The target is a heavy-metal-associated domain-containing protein from a Clostridiaceae bacterium.

Target sequence: MKNTIINIGGLATSEDASRIASILGTLDGVMNVNIDLNGRAASVDYEPSVTSLQVIKHKIEEMGYKTL

Starting antibody Fv, with heavy (HC) and light (LC) chains each numbered sequentially: VH: QVQLVQSGGEVKKPGASVKVSCKASGYTFKMRYISWVRQAPGQGLEWMGWINAYNGKTNYEQKFQGRVTMTTDTSTGTAYMELRSLTSDDTAVYYCARILFVKIDNTPVPFLLVWGQGTTVTVSS VL: DIQLTQSPDSLAVSLGERATINCKSSQSLLNSKNKLNGLAWYQQKPGQPPKLLIYWASNLHSGVPDRFSGSGSGTDFTLTISSLQAEDVAVYYCQQYYDWPLTFGGGTKVDIK

Predicted structure:
């Protein structure tokens, strides 16, 4: 189990936070998602043997947000 | 593609027990919460409780406390719900469902996201 | 326990017309810290398990048509289907996850007039 913090460009509203949290929370290998709306970041707990940081970042970017 | 597949329907006599299974596929089972909900014929949904598949902790609705046991088998990726001392009032479709635990600003939102197909349990003399 | 009261118990709406379903909570579901309401809406078609439509009162779940919308805050919530389609015939439930135990509304059956 690893924790990572991903800065998210375009995260502006509670609707953005809800979209990102819901989609990431359904990814296989992701256990917990906490969106820091004011910090414009997601804290993600994931299992490295099942998924990766690259997969998680790619998913966020597919939704139209920027990562890093 | 997450799927929850439940065991087949059962007919039981009053006073018996029933054990319904819920097998997860398409995800890592031990990293999830499983909830159980039932629906009597022509009635609404009734929450029964949940189990944390990671640590085995349970939270039962007070109405079912003492009659229900929720367990998991991590080697097979299967959750179980056993309901004891059945009466005709326990006739229902029993669903398992995955709880999605997400937070915004540390506020958790536990809601039921993925549902199994349901298991019909009929209690009749 | 938090009681949820849905109204009406059933309604019939002509194809393409608006359907409105209300859910009233016995207690506020508004988290004052983040301003989110712990309320979801589910659709249940005959012979199928419930499906999530709306979470946090107004957020559309992925894959749900945008003719569905949720509104309201505190104790009064509404599910709206802006243009009813044949496939929308179902029972709709609100559900609160503000406090334990989780509770559901009694359901609203939507039919075509």
């Amino acid at each position: 189990m690893k924790n990572t913090i991903i800065n998210i460009g375009g995260l502006a509203t509670s609707e953005d936070a809800s979209r990102i949290a819901s989609i990431l929370g359904t990814l296989d290998g992701v256990m917990n998602v906490n969106i820091d709306l004011n910090g414009r970041a997601a804290s993600v707990d994931y299992e490295p043997s099942v998924t990766s940081l690259q997969v998680i970042k790619h998913k966020i970017e597919e939704m139209g947000y920027k990562t890093l | 593609q997450v799927q929850l597949v439940q065991s087949g329907g059962e007919v039981k006599k009053p006073g018996a027990s029933v054990k319904v299974s819920c097998k997860a596929s398409g995800y890592t089972f031990k990293m999830r919460y499983i909830s159980w909900v039932r629906q009597a014929p022509g009635q609404g949904l009734e929450w029964m409780g949940w189990i944390n598949a990671y640590n085995g902790k349970t939270n039962y609705e007070q109405k079912f406390q003492g009659r229900v046991t929720m367990t998991t088998d991590t080697s097979t990726g299967t959750a179980y719900m056993e309901l004891r001392s059945l009466t005709s009032d326990d006739t229902a479709v029993y669903y398992c469902a995955r709880i999605l635990f997400v937070k915004i600003d540390n506020t958790p939102v536990p809601f039921l996201l993925v549902w199994g197909q349901g298991t019909t349990v009929t209690v009749s003399s | 326990d938090i009681q949820l009261t849905q109204s009406p118990d059933s309604l019939a709406v002509s194809l393409g017309e608006r359907a409105t379903i209300n859910c009233k909570s016995s207690q506020s579901l508004l988290n004052s810290k983040n301003k989110l309401n712990g309320l979801a809406w589910y659709q249940q078609k005959p012979g199928q398990p419930p499906k999530l439509l709306i979470y946090w009162a107004s957020n559309l779940h992925s894959g749900v048509p945008d003719r569905f919308s949720g509104s309201g805050s505190g104790t009064d919530f509404t599910l709206t289907i802006s243009s009813l389609q044949a496939e929308d015939v179902a029972v709709y439930y609100c559900q609160q996850y503000y406090d334990w135990p989780l509770t559901f509304g009694g359901g609203t059956k939507v039919d075509i007039k």

All structures and binding effects here, however plausible, are computed rather than measured.

## Trial 1

The binder bearing HC Y27K and I104L with LC L36P and W56F is predicted to engage the target far less tightly than the starting design, our first template. In the template, HC I104 in CDR-H3 rests on target A17, LC L36 and W56 cover target S14 and S18, and HC Y27 grazes target D28. The variant cannot be placed reliably. Disturbing several contacts along one helix may be too much, but no single mutation can be blamed.

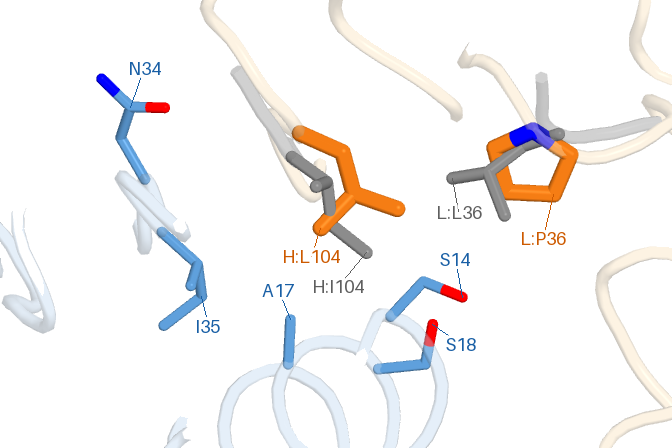
HC I104L and LC L36P near target S14, A17 and S18, with old side chains gray, new ones orange and target residues blue. These views use one predicted model apiece and draw its polar contacts as dashes; the text follows the consensus of the predictions, so the two can differ.

## Trial 2

It would seem that HC R32Y with K103F leaves predicted affinity much lower. HC R32 in CDR-H1 hydrogen-bonds to the backbone of target L27 and V30 and forms a salt bridge with D28, while HC K103 in CDR-H3 pairs backbone to backbone with target V33 and I35. No dependable pose emerges. I suspect position 32, since phenylalanine retains the backbone groups but tyrosine cannot supply arginine's charge.

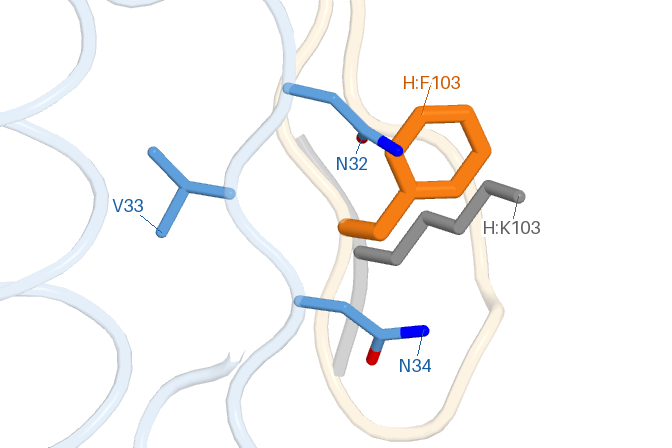
HC K103F beside target N32, V33 and N34.

## Trial 3

The modelled interaction of the variant with HC N52R and D105N plus LC K35G and N59V gains strength over the template. HC D105 in CDR-H3 sits close to the like-charged target D36. Asparagine removes that charge and keeps the hydrogen bonds to the backbone of target I35 and L37, a plausible source of the gain, though not an isolated one.

HC R52 now brushes target M31, LC G35 brushes target S14, and LC V59 trades a hydrogen bond to target S18 for light contact. HC R32 also reaches the backbone of target G25. This becomes the template.

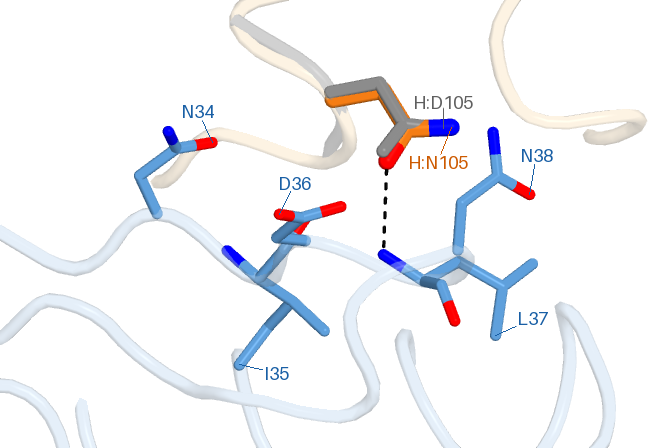
HC D105N beside target I35, D36 and L37.

## Trial 4

Owing to HC Y27H and N105I with LC G35L and Y55D, the modelled complex weakens sharply. No trustworthy pose remains to inspect. Framework residue LC Y55 lies against target S22 and hydrogen-bonds to it, which a short aspartate would struggle to do, and HC I105 puts a branched hydrocarbon where asparagine meets the target backbone. Either could contribute, as could the other changes.

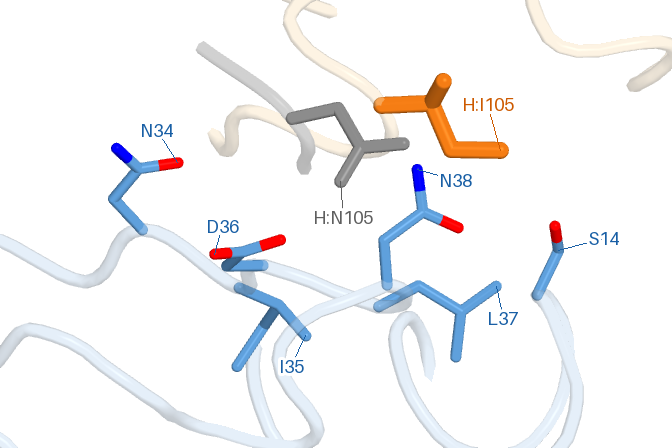
HC N105I near target I35, D36 and L37.

## Trial 5

For the HC R32K and L113D variant, the predicted strength of binding persists at about the same level. Lysine reproduces arginine's hydrogen bonds to the backbone of target G25, L27 and V30, as suits a cation facing carbonyls at the end of a helix. HC position 113 in CDR-H3 only skims target T26 with either side chain. The template stays.

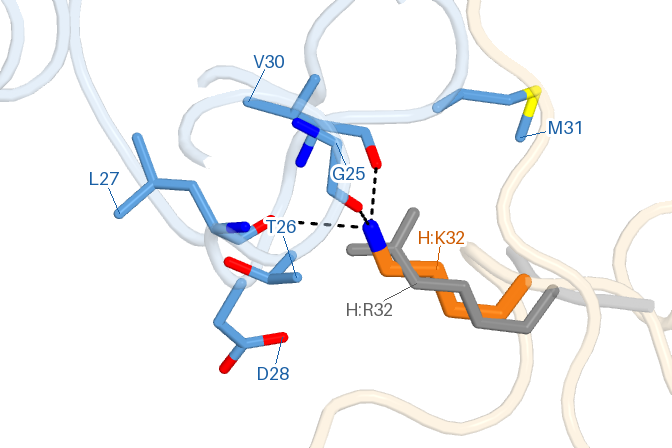
HC R32K beside target G25, L27 and V30.

## Trial 6

The binder is changed by LC L36V in CDR-L1, and what follows for predicted binding is impairment. Leucine lies across target S14 and S18, whereas valine holds no lasting contact, presumably because it is too short. The pose shifts, and although some contacts form elsewhere, HC T28 loses its hydrogen bonds to target D28. The mutation is dropped.

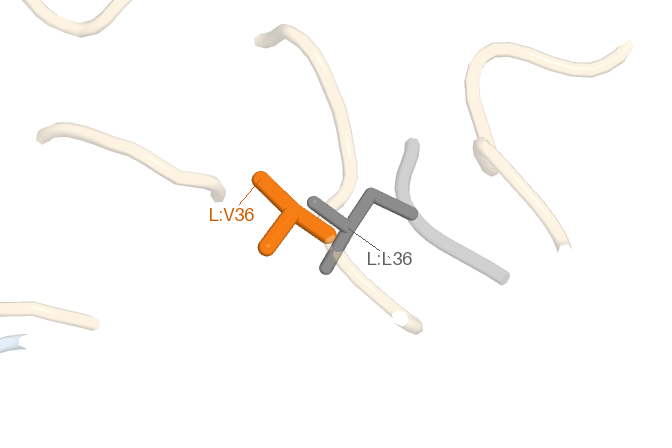
LC L36V, with the old binder laid onto the new pose and no target residue close enough to draw.

## Trial 7

The binder bearing HC R32Q and L113A with LC N34M and G35A is expected to engage the target far less tightly than the template does. All the mutated positions lose steady contact. HC Q32 gives up the bonds to target G25, L27 and V30, and the backbone of LC residue 34 in CDR-L1 lets go of target S14. Since lysine keeps the former bonds, charge probably matters at HC 32, though the penalty belongs to the whole set.

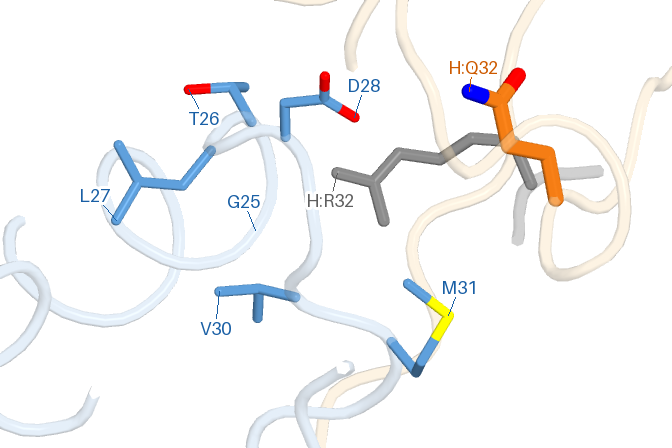
HC R32Q near target G25, L27 and V30.

## Trial 8

It would seem that HC I104V leaves predicted affinity about where it was. Isoleucine touches target A17 and S18, and valine retains only A17, while some CDR-H1 contacts rearrange. A smaller branched side chain apparently suffices against this helix. The template is unchanged.

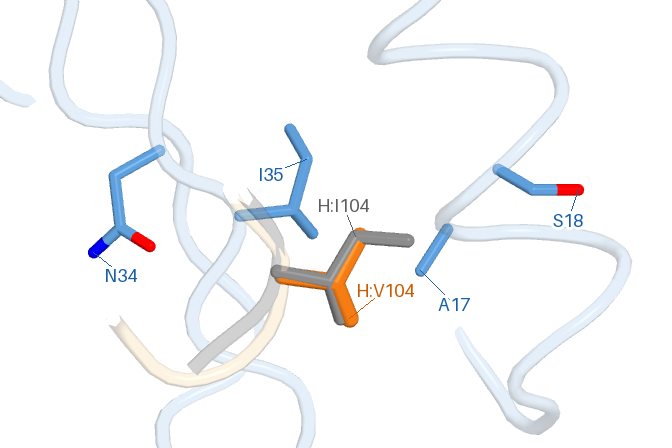
HC I104V beside target A17 and S18.

## Trial 9

The computed interaction of the HC K103E variant loses strength against the template. Glutamate keeps both the backbone pairing with target V33 and I35 and the contact with N34, so local contacts do not explain the loss. The pose shifts, costing hydrogen bonds from HC T28 to target D28 and from HC R32 to target L27. Negative charge may be unwelcome along a strand that carries target D36. Lysine stays.

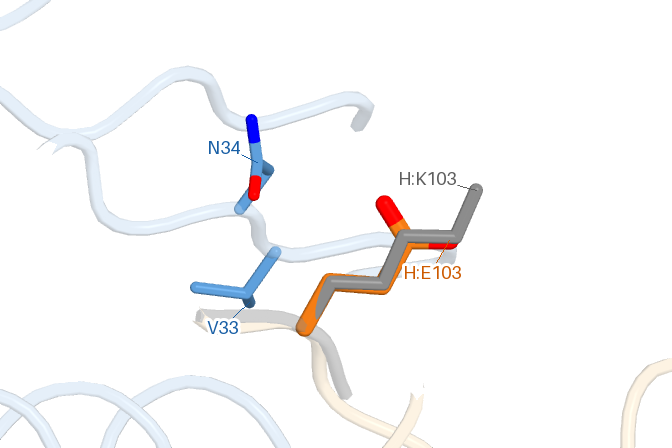
HC K103E beside target V33 and N34.

## Trial 10

Owing to HC L100I and LC V59L, the modelled complex strengthens. The longer LC L59 in CDR-L2 settles against target S18 and R19, where valine only grazes the helix, and nearby LC W56 gains a hydrogen bond to target S22. HC I100 in CDR-H3 keeps target G25 but eases off T26. Better helix coverage by the LC is the likelier explanation, although the mutations are not separated. Both enter the template.

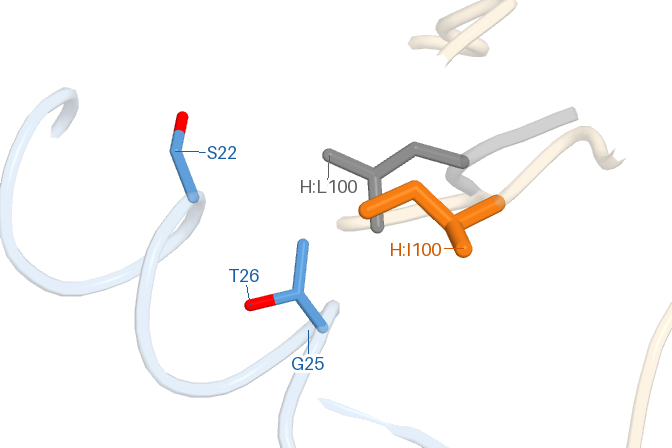
HC L100I beside target S22, G25 and T26.

## Trial 11

For the HC L113D variant, the predicted strength of binding grows. Leucine now rests on target T26 and aspartate hardly reaches it, but HC F111 picks up that contact. The smaller residue may make room for the ring, though the contacts do not settle this. The same mutation brought no net gain in trial 5, alongside HC R32K on an earlier template, so context seems to matter. It is carried forward.

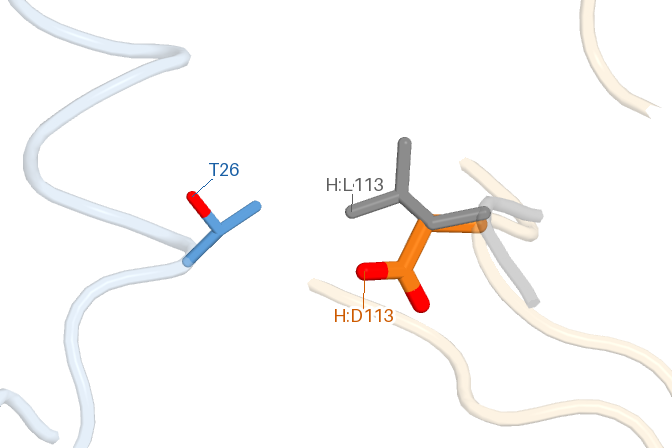
HC L113D beside target T26.

## Trial 12

The binder is changed by HC K103P, N105D and F111L with LC Y55G, and what follows for predicted binding is severe impairment. The pose is too uncertain to read, but each mutation has a plausible cost. HC P103 lacks the backbone NH used in strand pairing, HC D105 restores the charge near target D36, and HC L111 and LC G55 remove rings from target T26 and S22.

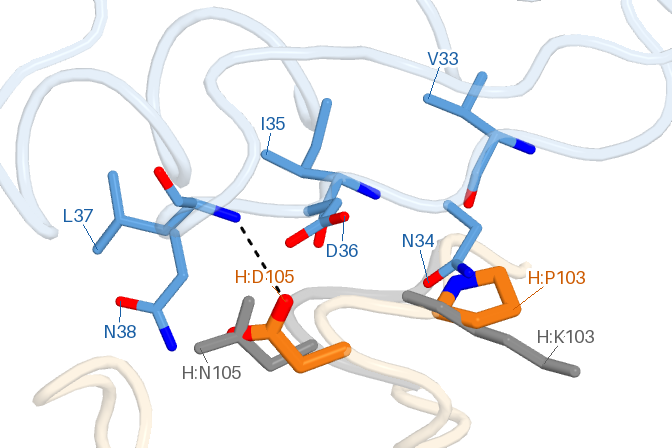
HC K103P and N105D along target V33 to N38.

## Trial 13

The binder bearing HC T28Q and N106H with LC L36F and L59K is predicted to engage the target much less tightly than the template does. HC Q28 and H106 keep their backbone bonds to target D28 and N34, respectively, but replace side-chain hydrogen bonds with simple contact. LC F36 and K59 both lose touch with the helix, and the bonds from LC N34 and W56 to target S14 and S22 disappear. With valine also falling short, LC 36 seems to need leucine's shape rather than just any hydrophobe.

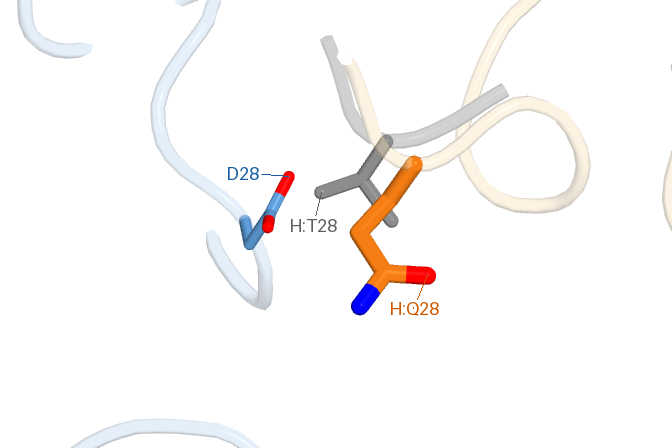
HC T28Q beside target D28, with the old binder laid onto the new pose.

## Trial 14

It would seem that HC Y27W, R32Q and N106P with LC Y55I leave predicted affinity far lower. HC W27 makes fuller contact with target D28, but HC Q32 again abandons the target backbone, HC P106 loses the bonds to target N34, and LC I55 scarcely reaches target S22. HC N105 also releases target L37. New nonpolar contacts elsewhere apparently cannot replace these hydrogen bonds.

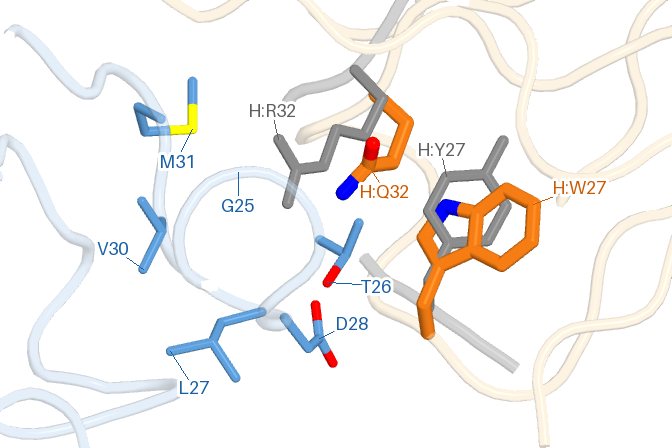
HC R32Q and Y27W near target G25, L27, D28 and V30.

## Trial 15

The modelled interaction of the HC K103Y variant roughly keeps the strength of the template. Tyrosine preserves the pairing with target V33 and I35 and lies over N32 as well as N34. This position therefore seems to need no positive charge, and its tolerance of a ring points further toward HC R32Y as the trouble in trial 2. The template keeps lysine.

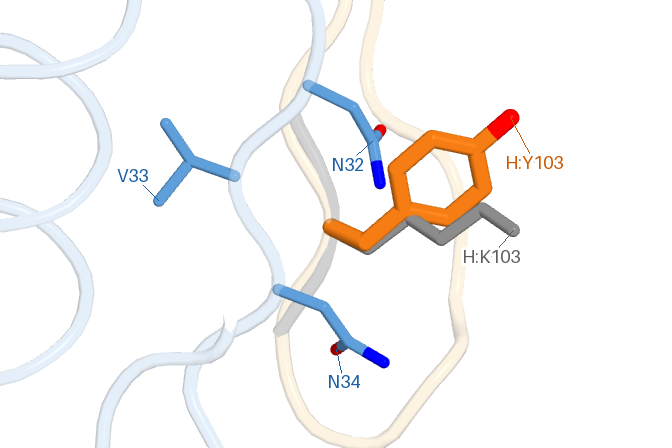
HC K103Y beside target N32, V33 and N34.

## Trial 16

Owing to HC Y27F and I104P with LC G35L and Y55R, the computed complex weakens greatly. HC I104 sits against target A17, S18 and A21, which proline only skims, and neighbouring HC N105 loses its bonds to target I35 and L37. The other mutated positions keep similar contacts. I suspect proline distorts the CDR-H3 backbone, though it is not tested alone.

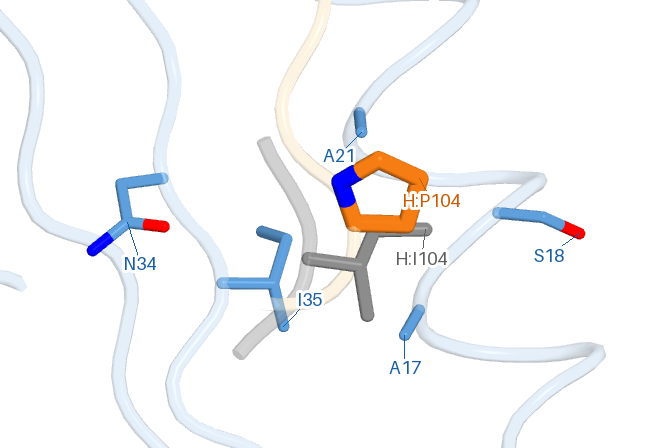
HC I104P near target A17, S18, A21 and I35.

## Trial 17

For the variant with HC K30R, M31L, R32K and I104V, the predicted strength of binding grows. HC R30 in CDR-H1 forms a salt bridge with target E47, where lysine had no steady partner. HC L31 keeps contact with target G29 and M31 but leaves E47, HC K32 preserves the backbone bonds, and HC V104 holds target A17 while giving up S18 and A21. The salt bridge is the most plausible gain, though it is not isolated. All four mutations are kept.

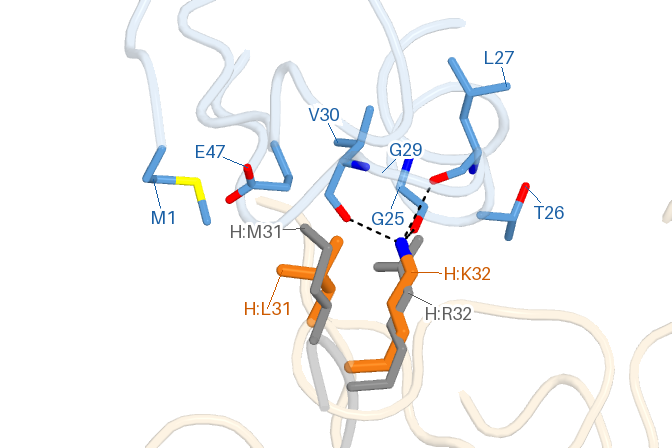
HC R32K and M31L near target G25, L27, G29, V30 and E47.

## What the target wants

The trial 17 design is the best overall, predicted to bind far better than the start and with a confidently modelled interface.

Final sequence: VH: QVQLVQSGGEVKKPGASVKVSCKASGYTFRLKYISWVRQAPGQGLEWMGWIRAYNGKTNYEQKFQGRVTMTTDTSTGTAYMELRSLTSDDTAVYYCARIIFVKVNNTPVPFLDVWGQGTTVTVSS VL: DIQLTQSPDSLAVSLGERATINCKSSQSLLNSKNGLNGLAWYQQKPGQPPKLLIYWASLLHSGVPDRFSGSGSGTDFTLTISSLQAEDVAVYYCQQYYDWPLTFGGGTKVDIK

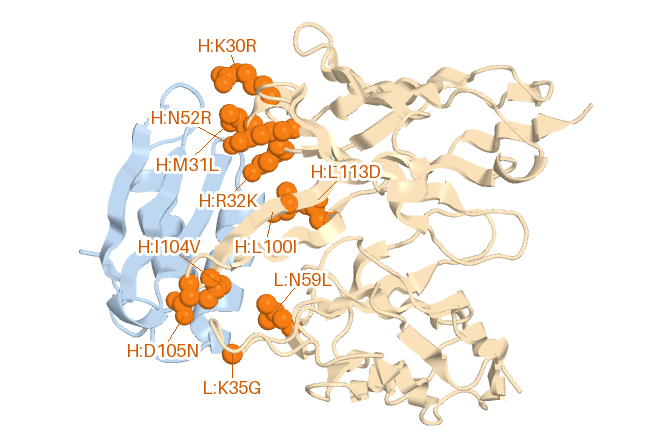
The final complex, with the target pale blue, the binder pale orange and side chains that differ from the start as orange spheres.

The predictions favor a CDR-H3 that pairs with the target strand from V33 to I35. That means lysine or tyrosine at HC 103, valine or isoleucine at 104, and asparagines at 105 and 106. Proline in this stretch and acidic residues at 103 or 105 are best avoided, though only HC K103E is tested alone.

In CDR-H1, they favor arginine or lysine at HC 32 against the backbone of target G25, L27 and V30, rather than glutamine or tyrosine. HC T28 supplies hydrogen bonds to target D28, and HC R30 pairs with target E47.

Along the helix from target S14 to T26, they favor close-fitting cover from leucines at LC 36 and 59, rings at LC 55, LC 56 and HC 111, and isoleucine at HC 100, with aspartate at the peripheral HC 113. Shortening LC L36 is disfavored even on its own, and every variant that replaces LC Y55 fares far worse, although always in company with other mutations.